The target is a tRNA-specific adenosine deaminase from Pseudomonadota, an enzyme that converts adenosine to inosine in tRNA. The site lies mainly on two helices, one near each end of its chain, and the binder is a 67-residue helical minibinder.

Target sequence: MSVANNQFMLAALEQAKKAALNDEVPVGAVLVLDDKIIAEGHNLTIFNNDPTAHAEVVAIREACRKIGNYRLTQCELYVTLEPCCMCAGTIMQARLQKIYFGAYDEKSGVASNDLNLFNDRRINHQTICLGGIMAEDSKRLLRQFFLKKRDKSGEI

Starting binder: GTERYERMYAAAKALEEAGSEDFTWEALGFMAEFREALNKLDENSEAYQKIKGMFDYFAKVLIKRNQ

Here is the predicted structure of the unmutated complex.
């Protein structure tokens, strides 16, 4: 059923921890082709001064460079947090047919909320989304990051 | 050789045994360092086998907690 899926989500979680160690929100992503990780990314918006440098976008750009094509039709994406609308658009433009995500994002996610870009029939490409993969560890990592940041700033 | 990694492993193991909320945070960080070391080492070396064992242990623990 999904033992291999958990190993790829775990690799995405390692990427998320790298983001946290650089004071970036801990979101990580990997692209998988033929059961092999071909690209990795983590949140880099602060480091790159780039509002588009979410984990998914960073990983997708690297995968496209390696394959030599903006279409990733045979790849699967693993990302530790439910995609926002920007990343959902990027996922669909890259023609990814399947993605897996970790924690749900009630504020900004667009794969499981009232706003859902992955089931909107006006969009010509359909991507299958499955959430909740290793979600507890993704939630723990996010929680720990924000607790440590609050303690550094002296805020509650 | 592998002494630095063995100390990381022991530190995260202690957090696991204590049921600490910090386990996931530390284990993921150490696993990233273990993976970097594994990428540089000869797969047939004793150092590789030791570090791989440490990596695989924490991977199994984290995956099992999500079942």
């Amino acid at each position: 059923m999904s033992v291999a899926n958990n190993q790829f989500m775990l690799a995405a979680l390692e990427q998320a921890k790298k983001a946290a160690l650089n004071d970036e929100v801990p979101v990580g992503a990997v692209l998988v082709l033929d059961d092999k990780i071909i690209a990795e990314g983590h949140n880099l918006t602060i480091f790159n001064n780039d509002p588009t440098a979410h984990a998914e976008v960073v990983a997708i750009r690297e995968a496209c460079r390696k394959i030599g094509n903006y279409r990733l039709t045979q790849c699967e994406l693993y990302v530790t947090l439910e995609p926002c609308c920007m990343c959902a658009g990027t996922i669909m433009q890259a023609r990814l047919q399947k993605i897996y995500f970790g924690a749900y994002d009630e504020k900004s996610g667009v794969a499981s909320n009232d706003l859902n870009l992955f089931n909107d029939r006006r969009i010509n490409h359909q991507t299958i989304c499955l959430g909740g993969i290793m979600a507890e560890d993704s939630k723990r990592l996010l929680r720990q990051f924000f607790l440590k940041k609050r303690d550094k700033s002296g805020e509650i | 050789g592998t002494e630095r990694y063995e100390r990381m492993y022991a530190a995260a193991k202690a957090l696991e045994e204590a049921g600490s909320e910090d386990f996931t945070w530390e284990a993921l960080g150490f696993m990233a360092e273990f993976r970097e070391a594994l990428n540089k080492l000869d797969e047939n070396s004793e150092a590789y086998q030791k570090i791989k064992g440490m990596f695989d242990y924490f991977a199994k623990v984290l995956i099992k907690r999500n079942q």

All structures and binding effects here are computed, not measured, and may be mistaken.

The binder's second and third helices cover target L10, L13 and L141, a nonpolar patch bordered by charged residues. Each variant is compared with the parent sequence, meaning the best design so far.

## Variant 1

What T24→Y/M31→R does, in the prediction, is sharply reduce binding. In the parent's second helix, T24 hydrogen-bonds to target D137 and M31 rests on target L10. The variant cannot be placed reliably. A bulky ring at 24 or a charge beside leucine could be responsible.

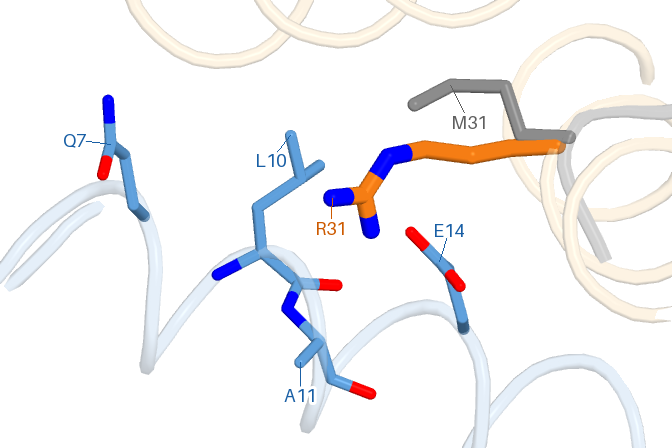
M31→R overlaid on the parent's pose near target Q7, L10, A11 and E14, with the old side chain gray, the new orange and target residues blue. Only one of the repeated predictions is pictured each time, with dashes for its possible hydrogen bonds; the discussion ignores those that don't recur across predictions.

## Variant 2

With L28→F/E36→D, predicted binding improves greatly. Binder F28 keeps leucine's contacts with target L13, K17 and L141 and adds L10 and D137, suggesting that the ring better fills the space between the target helices. Binder D36 forms a salt bridge to target K18 that E36 lacked, while binder T24 loses target D137. Either swap may drive the gain, and both carry forward.

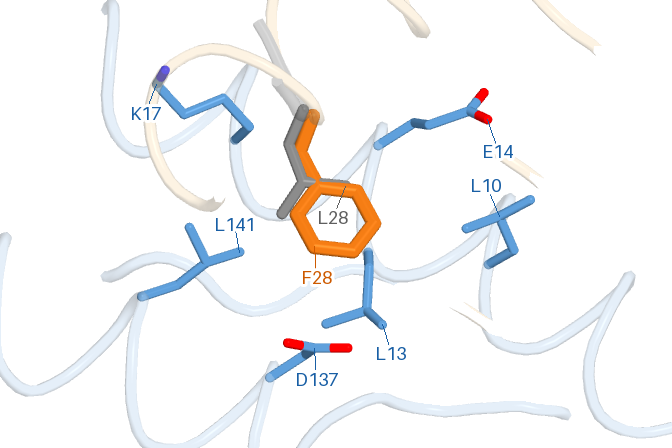
L28→F among target L10, L13, E14, K17, D137 and L141.

## Variant 3

If W25→Q/A32→D/D36→E were made, binding would probably be badly compromised. No dependable complex emerges. Glutamine is unlikely to replace binder W25's broad contact with target K17, A20, Q144, F145 and K148, and aspartate puts negative charge where binder A32 meets target E14.

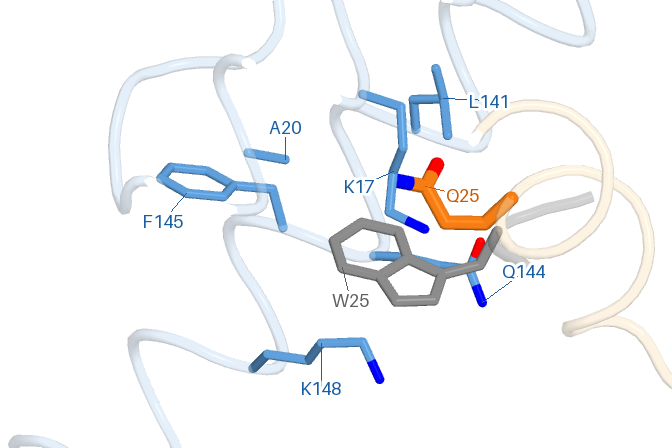
W25→Q on the parent's pose, near target K17, A20, Q144 and F145.

## Variant 4

One would expect F55→W/R65→M to bind about as tightly as the parent sequence. In the binder's third helix, F55 lay against target E14; W55 hydrogen-bonds to it and reaches target Q7 and L10. However, binder M65 gives up arginine's salt bridge to target D137. Gains and losses may cancel, and neither swap is kept.

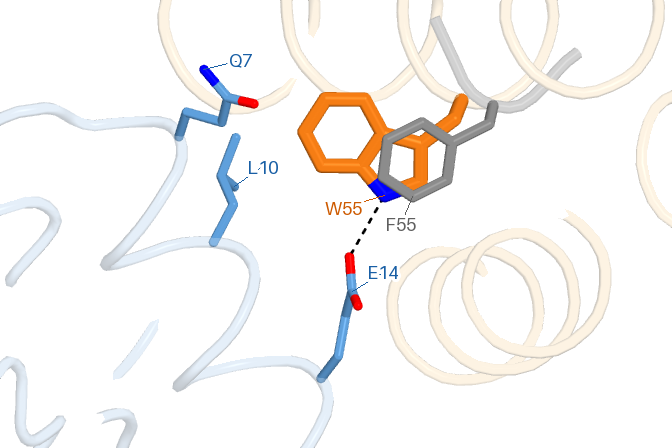
F55→W beside target Q7, L10 and E14.

## Variant 5

The predicted effect of R35→F/I63→T on binding is strongly unfavorable. The binder's placement becomes uncertain. Phenylalanine cannot reproduce binder R35's salt bridge to target E14, and threonine offers less nonpolar surface where binder I63 met target N6.

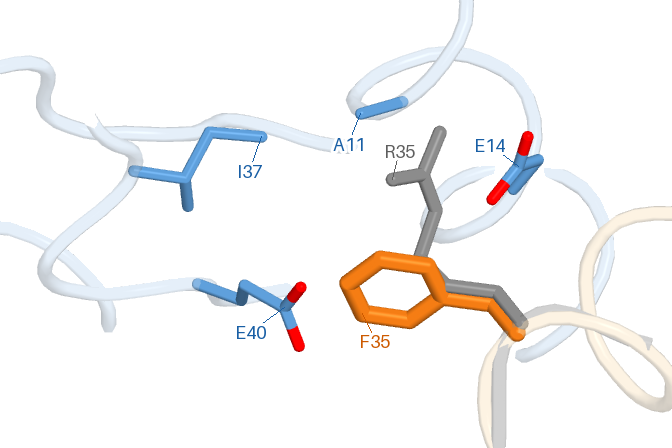
R35→F on the parent's pose, near target A11, E14, I37 and E40.

## Variant 6

What E26→K/L62→F does is weaken modelled binding considerably. Binder position 26 still grazes target K17, and 62 still rests on target L10. Binder A32 loses target E14, but so small a change hardly explains the drop.

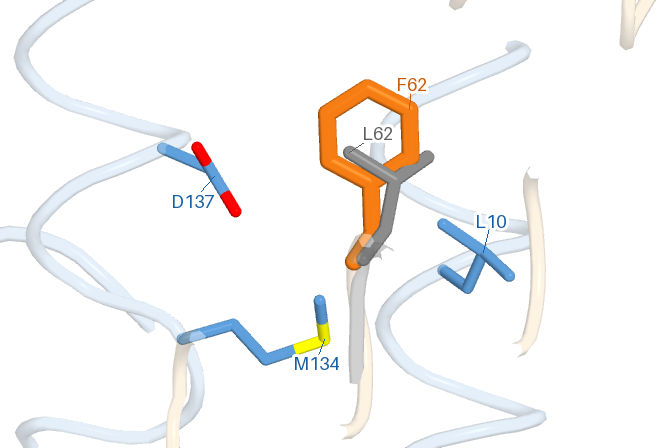
L62→F beside target L10, M134 and D137.

## Variant 7

As for R35→E/F55→V, predicted binding suffers badly. Both original residues contacted target E14, and the variant finds no convincing position. Glutamate likely turns attraction into repulsion, while valine may be too short to reach.

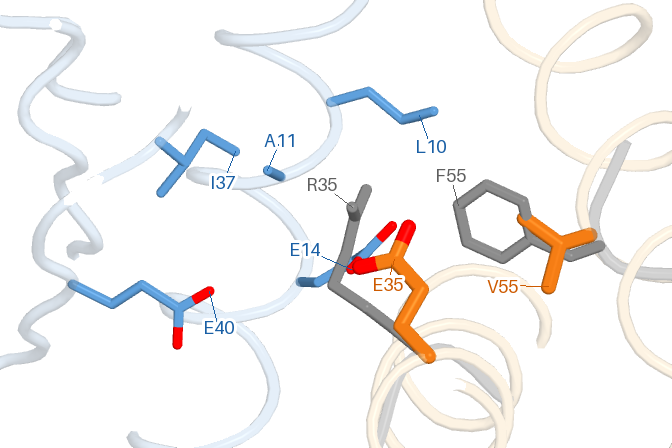
R35→E/F55→V on the parent's pose, near target L10, A11, E14 and E40.

## Variant 8

Making E21→N/F28→A would probably weaken binding severely. The bound arrangement is unresolved. Binder E21, in a loop, made a backbone hydrogen bond to target Q144, which asparagine could in principle retain. Losing the ring against target L10, L13 and L141 seems the likelier cause.

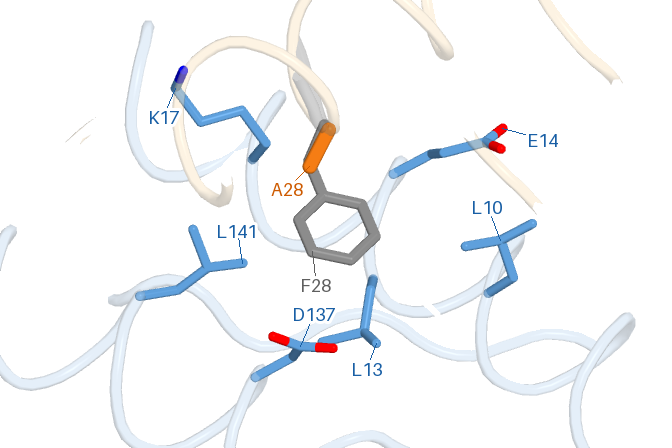
F28→A on the parent's pose, near target L10, L13, K17 and L141.

## Variant 9

One would expect E26→H/F28→L/F55→L to bind more weakly than the parent sequence. Binder H26, like glutamate, only brushes target K17. Binder L28 loses target L10 and D137 while gaining E14, and L55 has no lasting contact. Although binder T24 regains target D137, the leucines seem to cover the site less well than the rings.

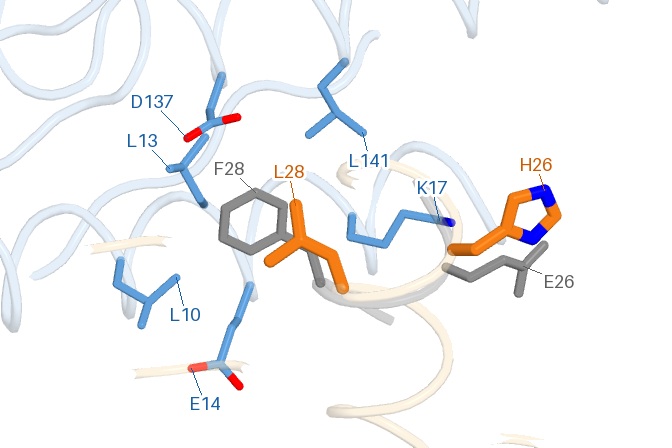
F28→L/E26→H with target L10, L13, E14, K17, D137 and L141.

## Variant 10

For T24→I/D36→N, the computed effect on binding is very unfavorable. No trustworthy placement results. Neutral asparagine forfeits binder D36's salt bridge to target K18, and isoleucine may crowd target R140, where threonine fitted.

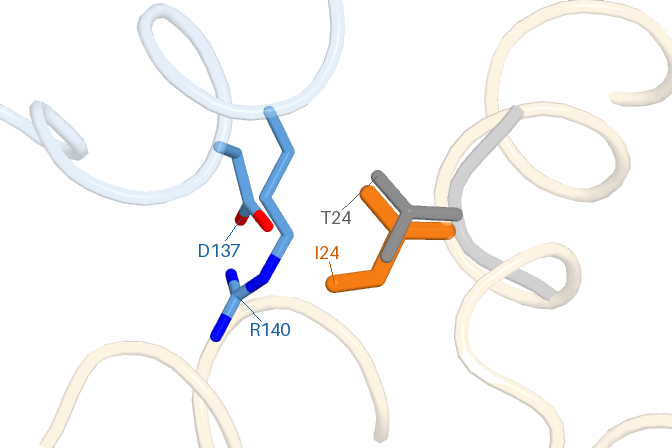
T24→I on the parent's pose, near target D137 and R140.

## Variant 11

What T24→V/F55→W/K64→R does is boost predicted binding. Binder V24, similar in size to threonine, keeps target R140 and adds D137. Binder W55 again reaches target Q7 and L10 and hydrogen-bonds to E14, as phenylalanine cannot. Binder position 64 stays off the interface, and R65 loses its bridge to target D137. All three swaps carry forward; since tryptophan brought no net gain in variant 4, it cannot take sole credit.

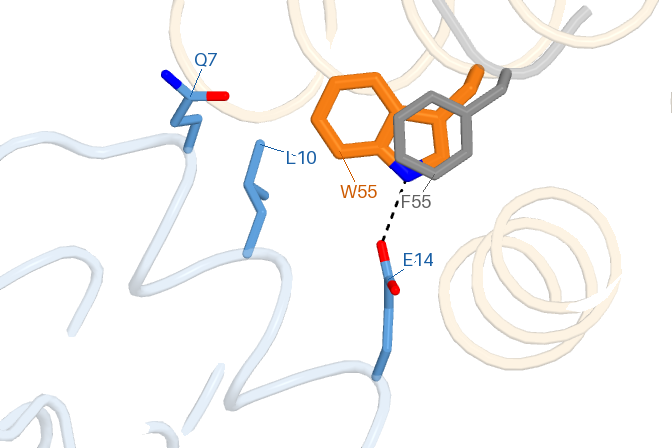
F55→W with target Q7, L10 and E14.

## Variant 12

With N39→K/K60→A, modelled binding improves. On the binder's second helix, N39 had no steady partner, whereas the longer, positive K39 forms a salt bridge to E40 on a target strand. Binder position 60 has no stable target contact before or after. The bridge is the plausible explanation, though not isolated, and both swaps are kept.

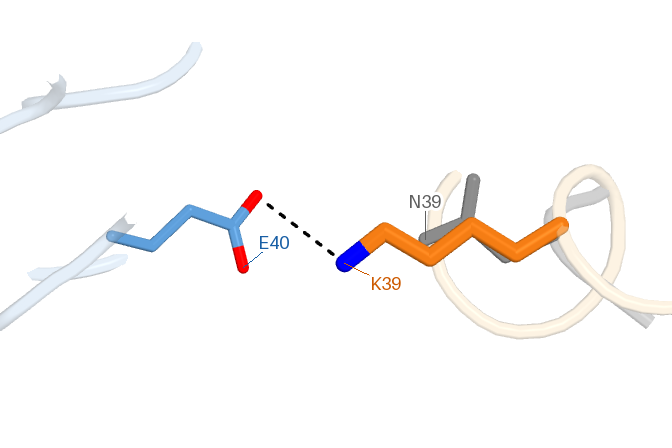
N39→K beside target E40.

## Variant 13

If D22→E/W55→F were made, binding would probably be much weaker. Binder D22 only skimmed target Q144, and E22 gains a salt bridge to target K148. Binder F55, however, loses target Q7, L10 and the hydrogen bond to E14, which may outweigh that bridge.

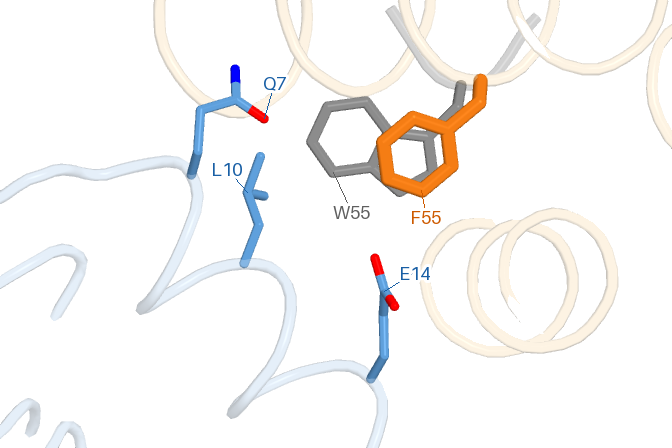
W55→F beside target Q7, L10 and E14.

## Variant 14

One would expect D36→E/R65→A to bind about as tightly as the parent sequence. Binder E36 keeps the bridge to target K18 but approaches the negative target E40. Binder A65 removes a positive charge near target R140. One repulsion may simply replace another, and the parent stays.

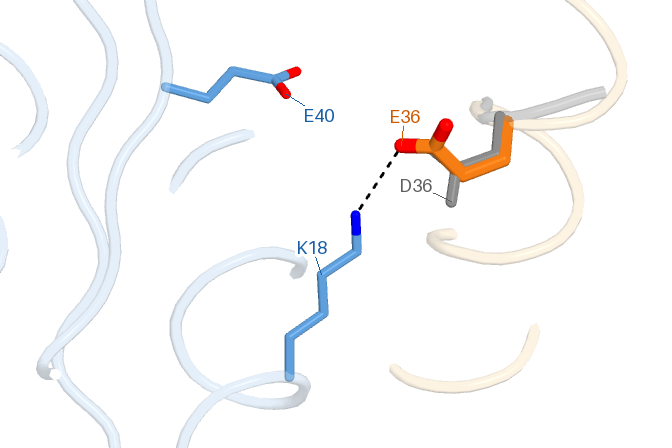
D36→E with target K18 and E40.

## Variant 15

The predicted effect of E26→W/F28→A/N66→Y on binding is heavily unfavorable. No clear complex forms in the model. Binder E26 was peripheral, but alanine removes the central ring, and tyrosine may not fit where binder N66 touched target M134 and hydrogen-bonded to D137.

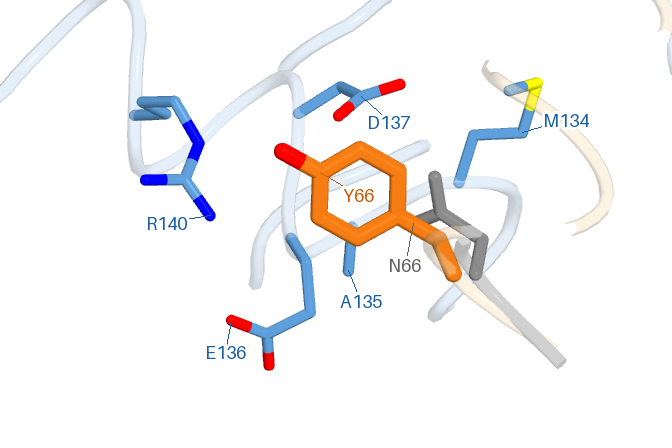
N66→Y on the parent's pose, near target M134, E136, D137 and R140.

## Variant 16

What K39→M/A59→K does is cut expected binding steeply. The binder has no reliable placement. Methionine cannot form the bridge to target E40, and lysine adds bulk and charge where binder A59 lightly touched target L10, perhaps crowding the interface.

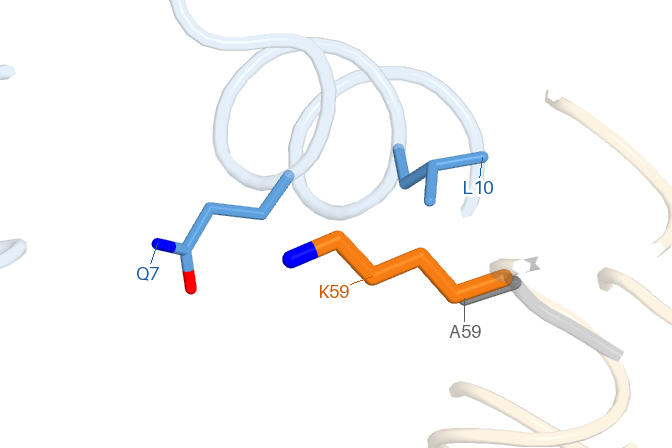
A59→K on the parent's pose, near target Q7 and L10.

## Variant 17

As for K39→W/N66→L, predicted binding suffers greatly. The new contacts are uncertain, but these hydrophobic side chains cannot preserve binder K39's bridge to target E40 or binder N66's side-chain hydrogen bonding to target D137. Either loss could matter.

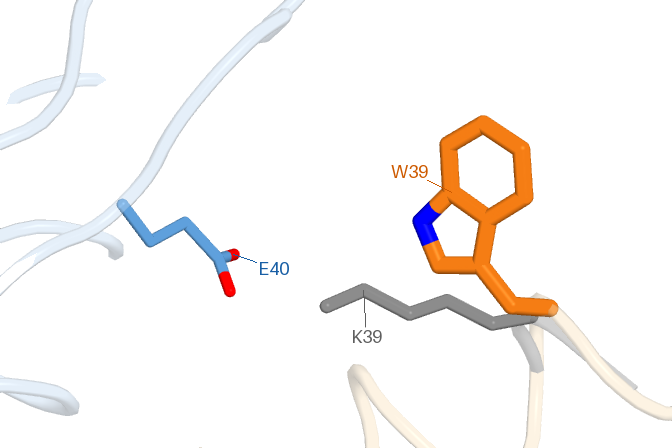
K39→W on the parent's pose, near target E40.

## Variant 18

Making D22→Y/F28→N would probably compromise binding severely. No credible bound position appears. Binder D22 scarcely met target Q144, so suspicion falls on the small, polar asparagine replacing a ring among the target's leucines.

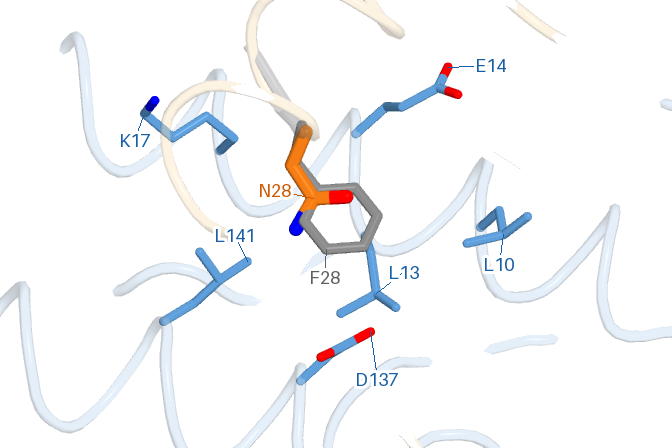
F28→N on the parent's pose, near target L10, L13, K17 and L141.

## What the target wants

The best design is variant 12, which carries T24→V/L28→F/E36→D/N39→K/F55→W/K60→A/K64→R. Its interface is modelled with confidence, and it is predicted to bind far better than the start.

Final binder: GTERYERMYAAAKALEEAGSEDFVWEAFGFMAEFRDALKKLDENSEAYQKIKGMWDYFAAVLIRRNQ

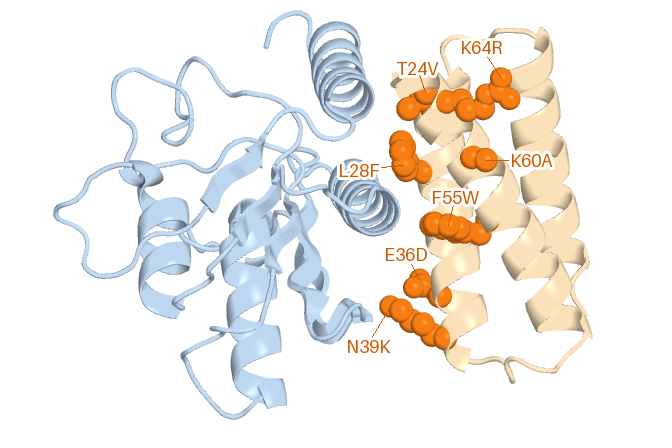
The final complex, with the target pale blue, the binder pale orange and side chains that differ from the start as orange spheres.

The predictions favor an aromatic core on the binder: W25 against target A20 and F145, F28 among target L10, L13 and L141, and W55 covering target L10 while hydrogen-bonding to E14. Alongside it they favor complementary charges, with binder R35, D36 and K39 pairing with target E14, K18 and E40 respectively. The best model also keeps compact binder residues at 24, 32 and 59, nonpolar ones at 31, 62 and 63, and N66 hydrogen-bonded to target D137. Binder position 65 appears more forgiving.

The predictions disfavor shrinking the rings, removing or reversing the paired charges, and adding bulk or charge at the compact positions. Because every variant combines swaps, these preferences for individual positions remain inferences.